Student: The target is an antibiotic biosynthesis monooxygenase from Hyphomicrobiales: MSEKEHEQTGPIFAAIRRGKVKPGTAEEFAARVKAGALPAMKKMDGFKAYFLVAGAEDTIIAVSLFTNKAVAETSTQTLMPWIKENLGPLLASPTEAIDGEVIVSDTA

The starting nanobody is: QVQLQESGGGLVQAGGSLRLSCAASGSISSINFMGWYRQAPGKQREFVAISGNMGTSYAGSVKGRFTISRDNAKNTVYLQMNSLEPEDTAVYYCNVDIGSDRYWGQGTQVTVSA

Computed backbone of the complex, before any changes:
Amino acid sequence: MSEKEHEQTGPIFAAIRRGKVKPGTAEEFAARVKAGALPAMKKMDGFKAYFLVAGAEDTIIAVSLFTNKAVAETSTQTLMPWIKENLGPLLASPTEAIDGEVIVSDTA
Amino acid sequence: QVQLQESGGGLVQAGGSLRLSCAASGSISSINFMGWYRQAPGKQREFVAISGNMGTSYAGSVKGRFTISRDNAKNTVYLQMNSLEPEDTAVYYCNVDIGSDRYWGQGTQVTVSA
């Protein structure tokens, strides 16, 4: 008898980083993400989705979705040296980490 | 101790093409990003294109018309500019990121006449 469980039965986990970029650098920040960080994340097992949001007053919010919390923690630690070296120079201050389980999701 | 040599700027009619080159020399270990920015008179310097180790990205205003490429053996980045418009007139600067350090060229003038 085969079990028909979905591979991902638990909640998707979000790793969220919020910060401010140096004035006038948001487009370059996004470009570095697309040219470096995003391709690296797409190779990680359990990576689900990524959103980079530009807000008012040079705010930048990165939302990364993973299959579970453990994968999110491992993936974030793997990328941290690259992020510090290649995105850090464009940041006005250290980012705030806001992580949690996704409790509602839907895509149009 | 890193020097950037830009070339390929000039005057071109609208609809024309130019190819910019920028060679990096000196104490070079590993280049993370090579890219192009531009600054028109009276405007802020703006991002044009970037080439990282695994991908490229473009400003929306040049996407589909400009192509960035690099030759890692020569530490050289190129910008192929097609379908040039008068609004592309600017001084074009190359940059390279080596580790956490950023280096800039002195710029090359591109002028697009109607």

Tutor: All structures here, and all verdicts on whether a change helps, harms or preserves binding, are computed rather than measured.

Student: The opening round is R102W, numbering sequentially along the chain. What does the binder's R102 touch?

Tutor: It reaches from CDR3 to form a salt bridge with the target's E28, near the similarly charged R32. With tryptophan, predicted binding is weaker. No reliable pose emerges, perhaps because an uncharged ring cannot replace that bridge.

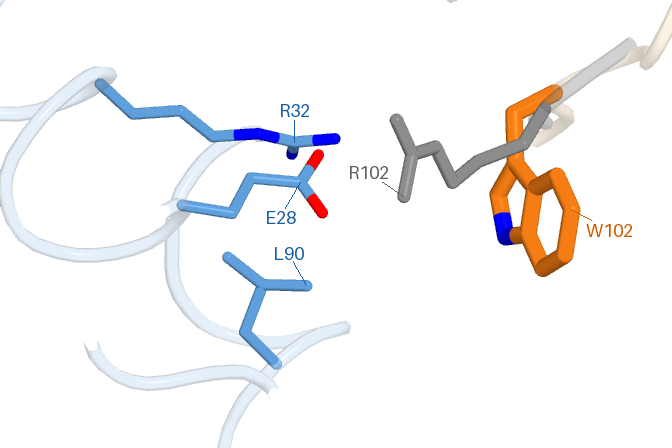
R102W, laid onto the earlier pose, near E28, R32 and L90, with the old side chain gray, the new one orange and target residues blue. The close-ups each come from a single predicted structure, whose polar contacts are dashed; the text counts only contacts that most of the models share.

Student: What about R102T with G99S?

Tutor: Besides replacing that arginine, this alters a CDR3 glycine that grazes the target's E85. The pair underperforms in silico. Its placement is uncertain; losing the bridge to E28 could explain both rounds, though serine may contribute.

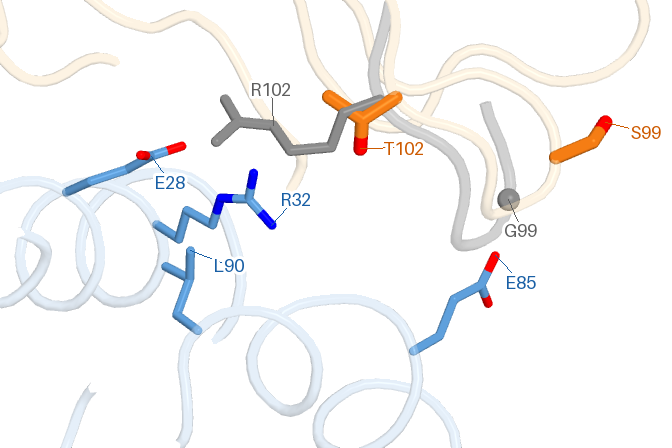
R102T and G99S, laid onto the earlier pose, near the target's E28, R32, E85 and L90.

Student: And N32A with T56F?

Tutor: The binder's N32, in CDR1, hydrogen-bonds to the target's E85 and N86, while T56 in CDR2 just brushes A35. The variant is less likely to bind, by the model. Without a dependable pose, either lost hydrogen bonds or added bulk could be responsible.

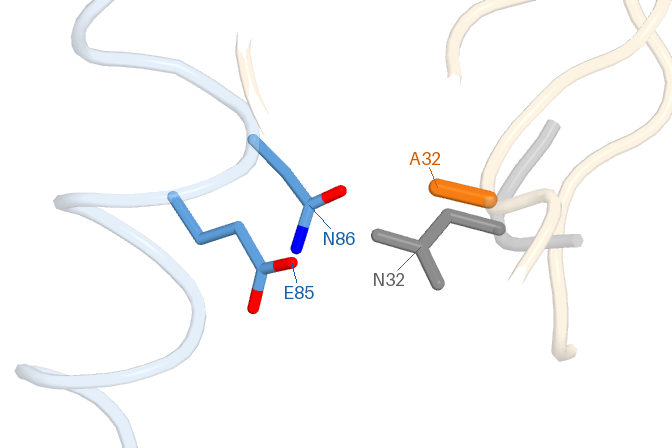
N32A beside the target's E85 and N86.

Student: How does D97H fare?

Tutor: D97 in CDR3 forms a salt bridge with the target's R32, close to the acidic E28. Predicted affinity is lower with histidine. The binder finds no convincing position, suggesting that pairing with R32 outweighs any repulsion from E28.

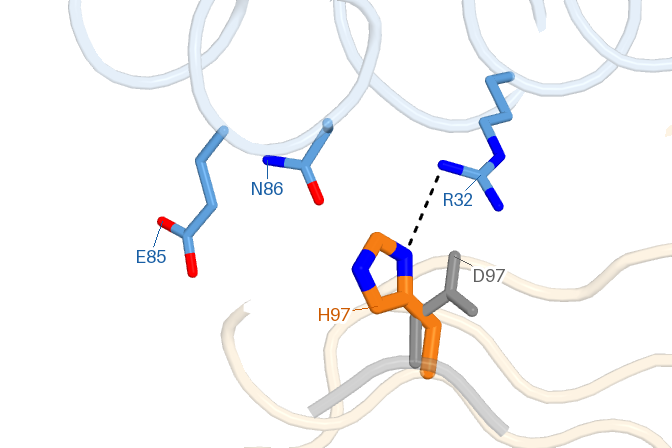
D97H with the target's R32, E85 and N86.

Student: What happens with Y58S?

Tutor: This CDR2 tyrosine has no lasting contact with the target. The variant is predicted to bind more tightly and becomes the incumbent. Serine makes no steady contact either, but neighbouring S57 now rests against the target's K34, so the benefit may be indirect.

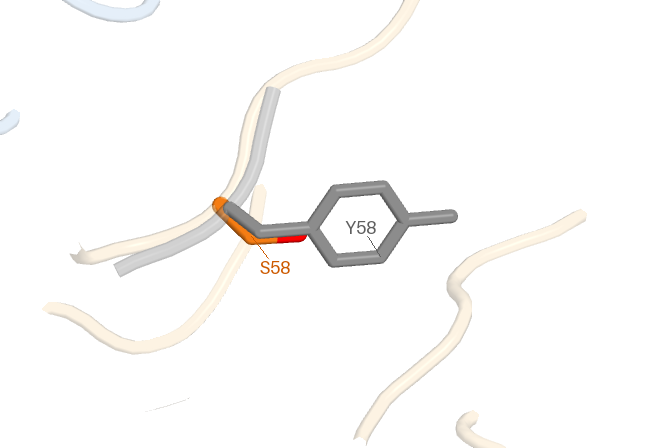
Y58S, with no target residue near enough to draw.

Student: Next come S57H, D97E and G99V together.

Tutor: S57 lies against the target's A31 and K34, D97 pairs with R32, and G99 skims E85. Predicted binding is much weaker than the incumbent's. No trustworthy pose remains. Glutamate keeps the charge, so its extra length or crowding from the other replacements might be the trouble.

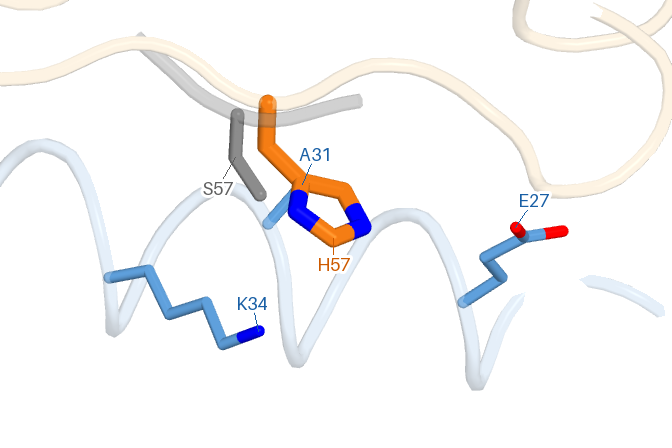
S57H near the target's E27, A31 and K34.

Student: What of F33I with G99W?

Tutor: F33 in CDR1 nestles against the target's R32, W82 and N86; G99 is at the edge of E85. This pair underperforms in silico. The pose is unresolved, but isoleucine may cover that patch poorly, or tryptophan may constrain the loop.

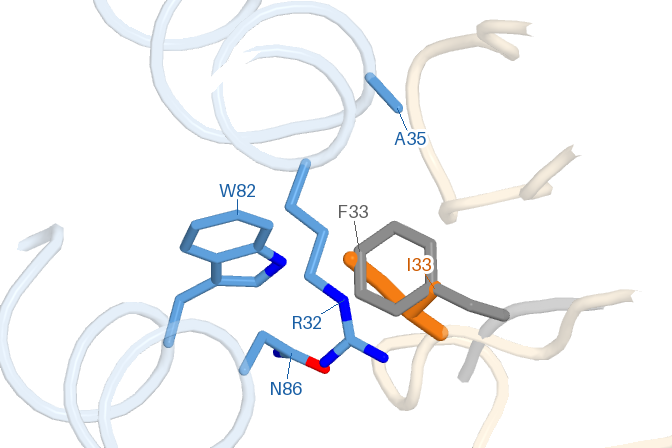
F33I with the target's R32, A35, W82 and N86.

Student: And I50L with S57D?

Tutor: Both are in CDR2, where I50 touches the target's E28, A31 and R32, and S57 touches A31 and K34. Predicted affinity is higher, and both replacements are kept. Leucine retains A31 and R32, while aspartate adds a salt bridge to K34. That bridge plausibly helps, even with the binder's K63 now near K34, but neither replacement is tested alone.

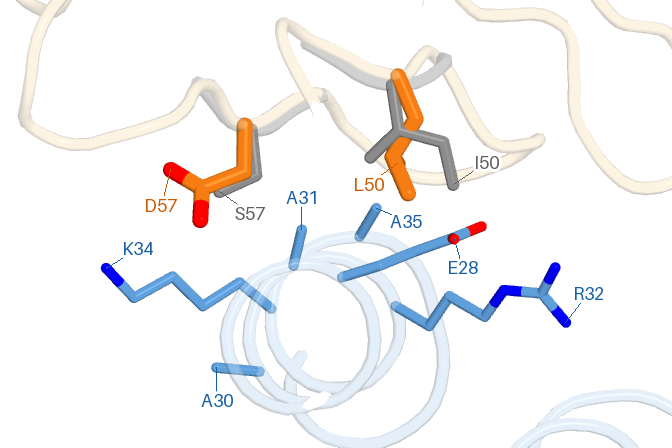
I50L and S57D beside the target's E28, A30, A31, R32, K34 and A35.

Student: How about G55Y with D101V?

Tutor: G55 in CDR2 makes a backbone-to-backbone hydrogen bond with the target's A35; D101 in CDR3 has no consistent partner. The pair outperforms in silico, giving a new incumbent. Tyrosine lies against K34 and A35, and the binder's F33 also reaches A35, although N32 stops packing against N86 and F47 leaves A31. Valine makes no steady contact. Covering the helix with a ring may repay the lost hydrogen bond, though removing the charge at 101 could also matter.

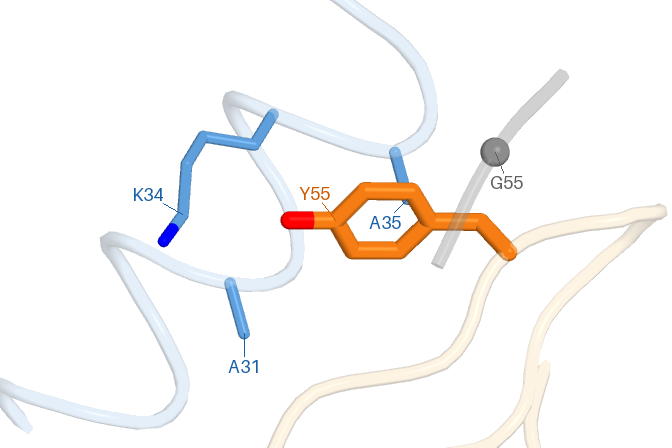
G55Y beside the target's A31, K34 and A35.

Student: What do F33Y, G52N and S100R do?

Tutor: F33 currently contacts the target's R32, A35, W82 and N86. G52 in CDR2 has no regular contact, and S100 in CDR3 leans on E85. The trio is more likely to bind, by the model, and is carried forward.

Tyrosine keeps R32 and N86 and hydrogen-bonds to N86, while N52 stays unengaged. Arginine stretches along E85 and P89 and hydrogen-bonds to the backbone of K84. These additions may compensate for the binder's N32 losing its hydrogen bonds and L50 leaving R32, but the credit cannot be divided.

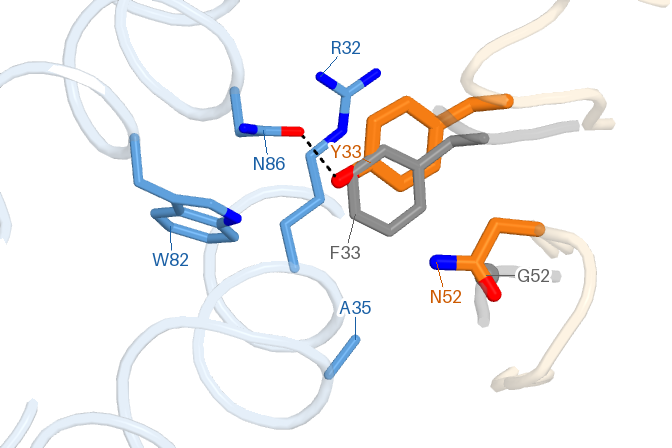
F33Y and G52N with the target's R32, A35, W82 and N86.

Student: Suppose L50I and Y55G restore the original residues?

Tutor: L50 now sits against the target's E28 and A31, and Y55 against K34 and A35. The variant is predicted to bind far more weakly. Isoleucine trades A31 for R32, and glycine makes no stable contact, not even its former backbone bond. Less coverage of this helix is a likely cause.

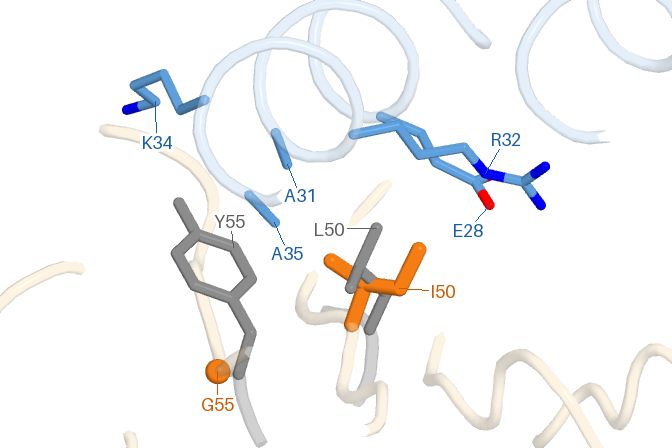
L50I and Y55G near the target's E28, A31, R32, K34 and A35.

Student: What about I98G with G99A?

Tutor: I98 in CDR3 has no persistent target contact, and G99 only grazes the target's E85. Predicted affinity is much lower. No credible pose appears, and the old contacts don't explain why; the loop's shape may depend on these residues.

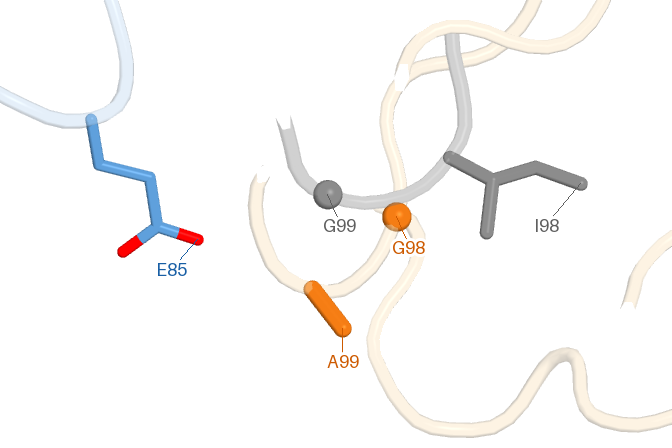
I98G and G99A near the target's E85.

Student: And Y55I with R100W?

Tutor: Y55 covers the target's K34 and A35, while R100 bonds to the K84 backbone and lies along E85 and P89. This pair underperforms badly in silico. Isoleucine reaches only A35. Tryptophan meets K84, G88 and P89 without the hydrogen bond. The framework's F47 regains A31 but loses a backbone bond to G24. Hydrophobic bulk apparently cannot substitute for the reach and bonding of the old pair.

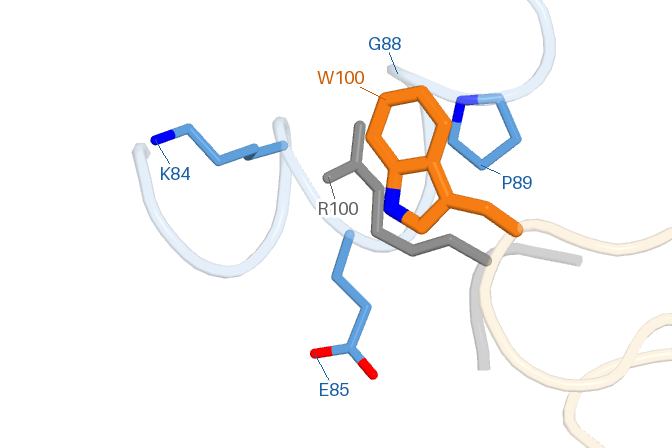
R100W with the target's K84, E85, G88 and P89.

Student: How do D97N and G99A compare?

Tutor: D97 still pairs with the target's R32, and G99 brushes E85. Predicted binding is far weaker. The pose is undetermined. Asparagine resembles aspartate without its charge, so a lost salt bridge is plausible, but alanine at 99 clouds the attribution.

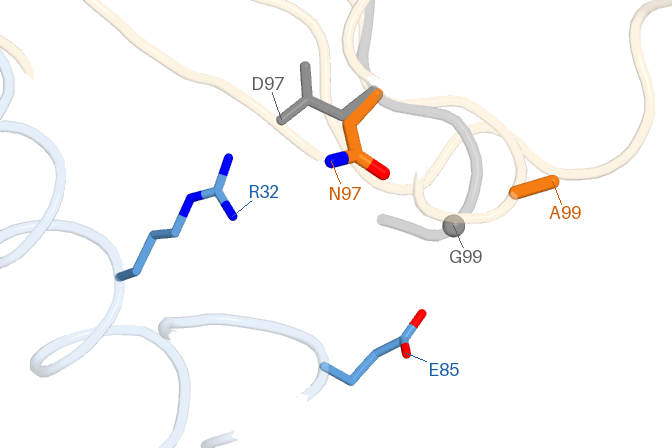
D97N and G99A, laid onto the earlier pose, near the target's R32 and E85.

Student: What about Y33F, M34A and D57S?

Tutor: Y33 touches the target's R32 and hydrogen-bonds to N86, the binder's M34 has no steady contact, and D57 meets A31 and pairs with K34. The variant is much less likely to bind, by the model.

Phenylalanine recovers A35 and W82 but cannot make tyrosine's hydrogen bond, although the binder's N32 bonds to N86 again. Serine merely skims A31, and the framework's Q44 and F47 lose their holds on P23 and G24. Lost polar contacts may explain this, or alanine at 34, still away from the target, may disturb the nanobody's core.

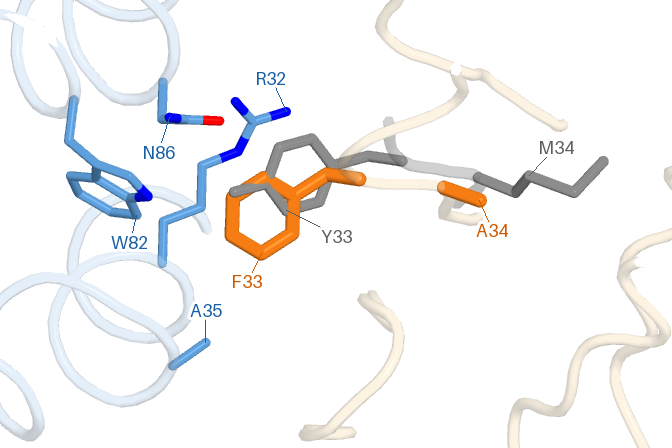
Y33F and M34A with the target's R32, A35, W82 and N86.

Student: And N32G, G99A and R102T?

Tutor: The binder's N32 and G99 both lightly touch the target's E85, while R102 bridges to E28. Predicted affinity falls steeply. There is no reliable pose, as with the earlier replacements of R102, though the accompanying changes may share the blame.

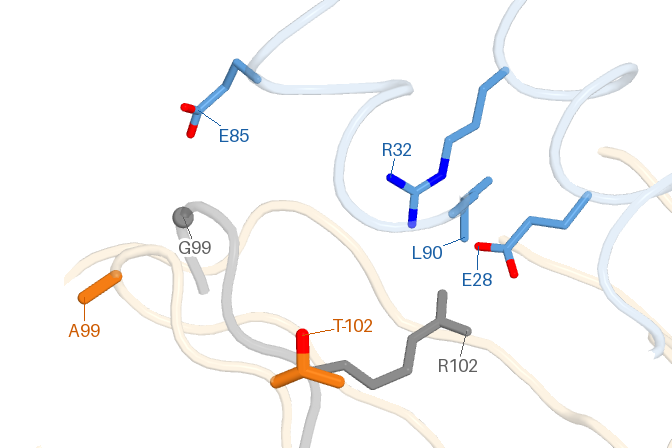
R102T and G99A, laid onto the earlier pose, near the target's E28, R32, E85 and L90.

Student: Which design is best overall?

Tutor: The incumbent carrying F33Y, I50L, G52N, G55Y, S57D, Y58S, S100R and D101V. It has a confidently modelled interface and far stronger predicted binding than the start.

Its sequence is: QVQLQESGGGLVQAGGSLRLSCAASGSISSINYMGWYRQAPGKQREFVALSNNMYTDSAGSVKGRFTISRDNAKNTVYLQMNSLEPEDTAVYYCNVDIGRVRYWGQGTQVTVSA

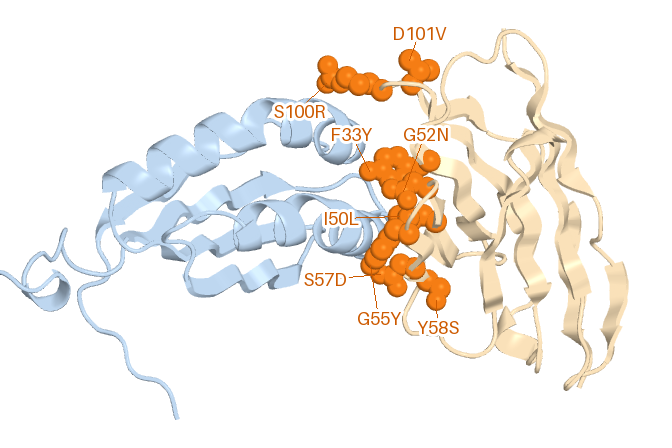
The final complex, target pale blue and binder pale orange, with side chains that differ from the start as orange spheres.

Student: What does this target want from a binder?

Tutor: The predictions favor complementary charges along the target's helix from E28 to K34: binder R102 for E28, D97 for R32 and D57 for K34. Single replacements support the first two; the third rests on combined changes.

Around those charges, they favor leucine at 50 against E28 and A31, and tyrosine at 55 across K34 and A35. On the other helix, they favor polar reach, with the binder's Y33 bonding to N86 and R100 to the K84 backbone, although these preferences also come from combinations. Serine is preferred to tyrosine at 58. The framework contributes too: Y37 hydrogen-bonds to the target's E28, F47 to G24 and G60 to E27, while Q44 rests against P23 and G24.

The predictions argue against removing the charges at 57, 97 and 102, or trading Y55 and R100 for purely hydrophobic contact. Glycine at 99 is also worth keeping, since every variant replacing it fares worse in silico, though always alongside other replacements.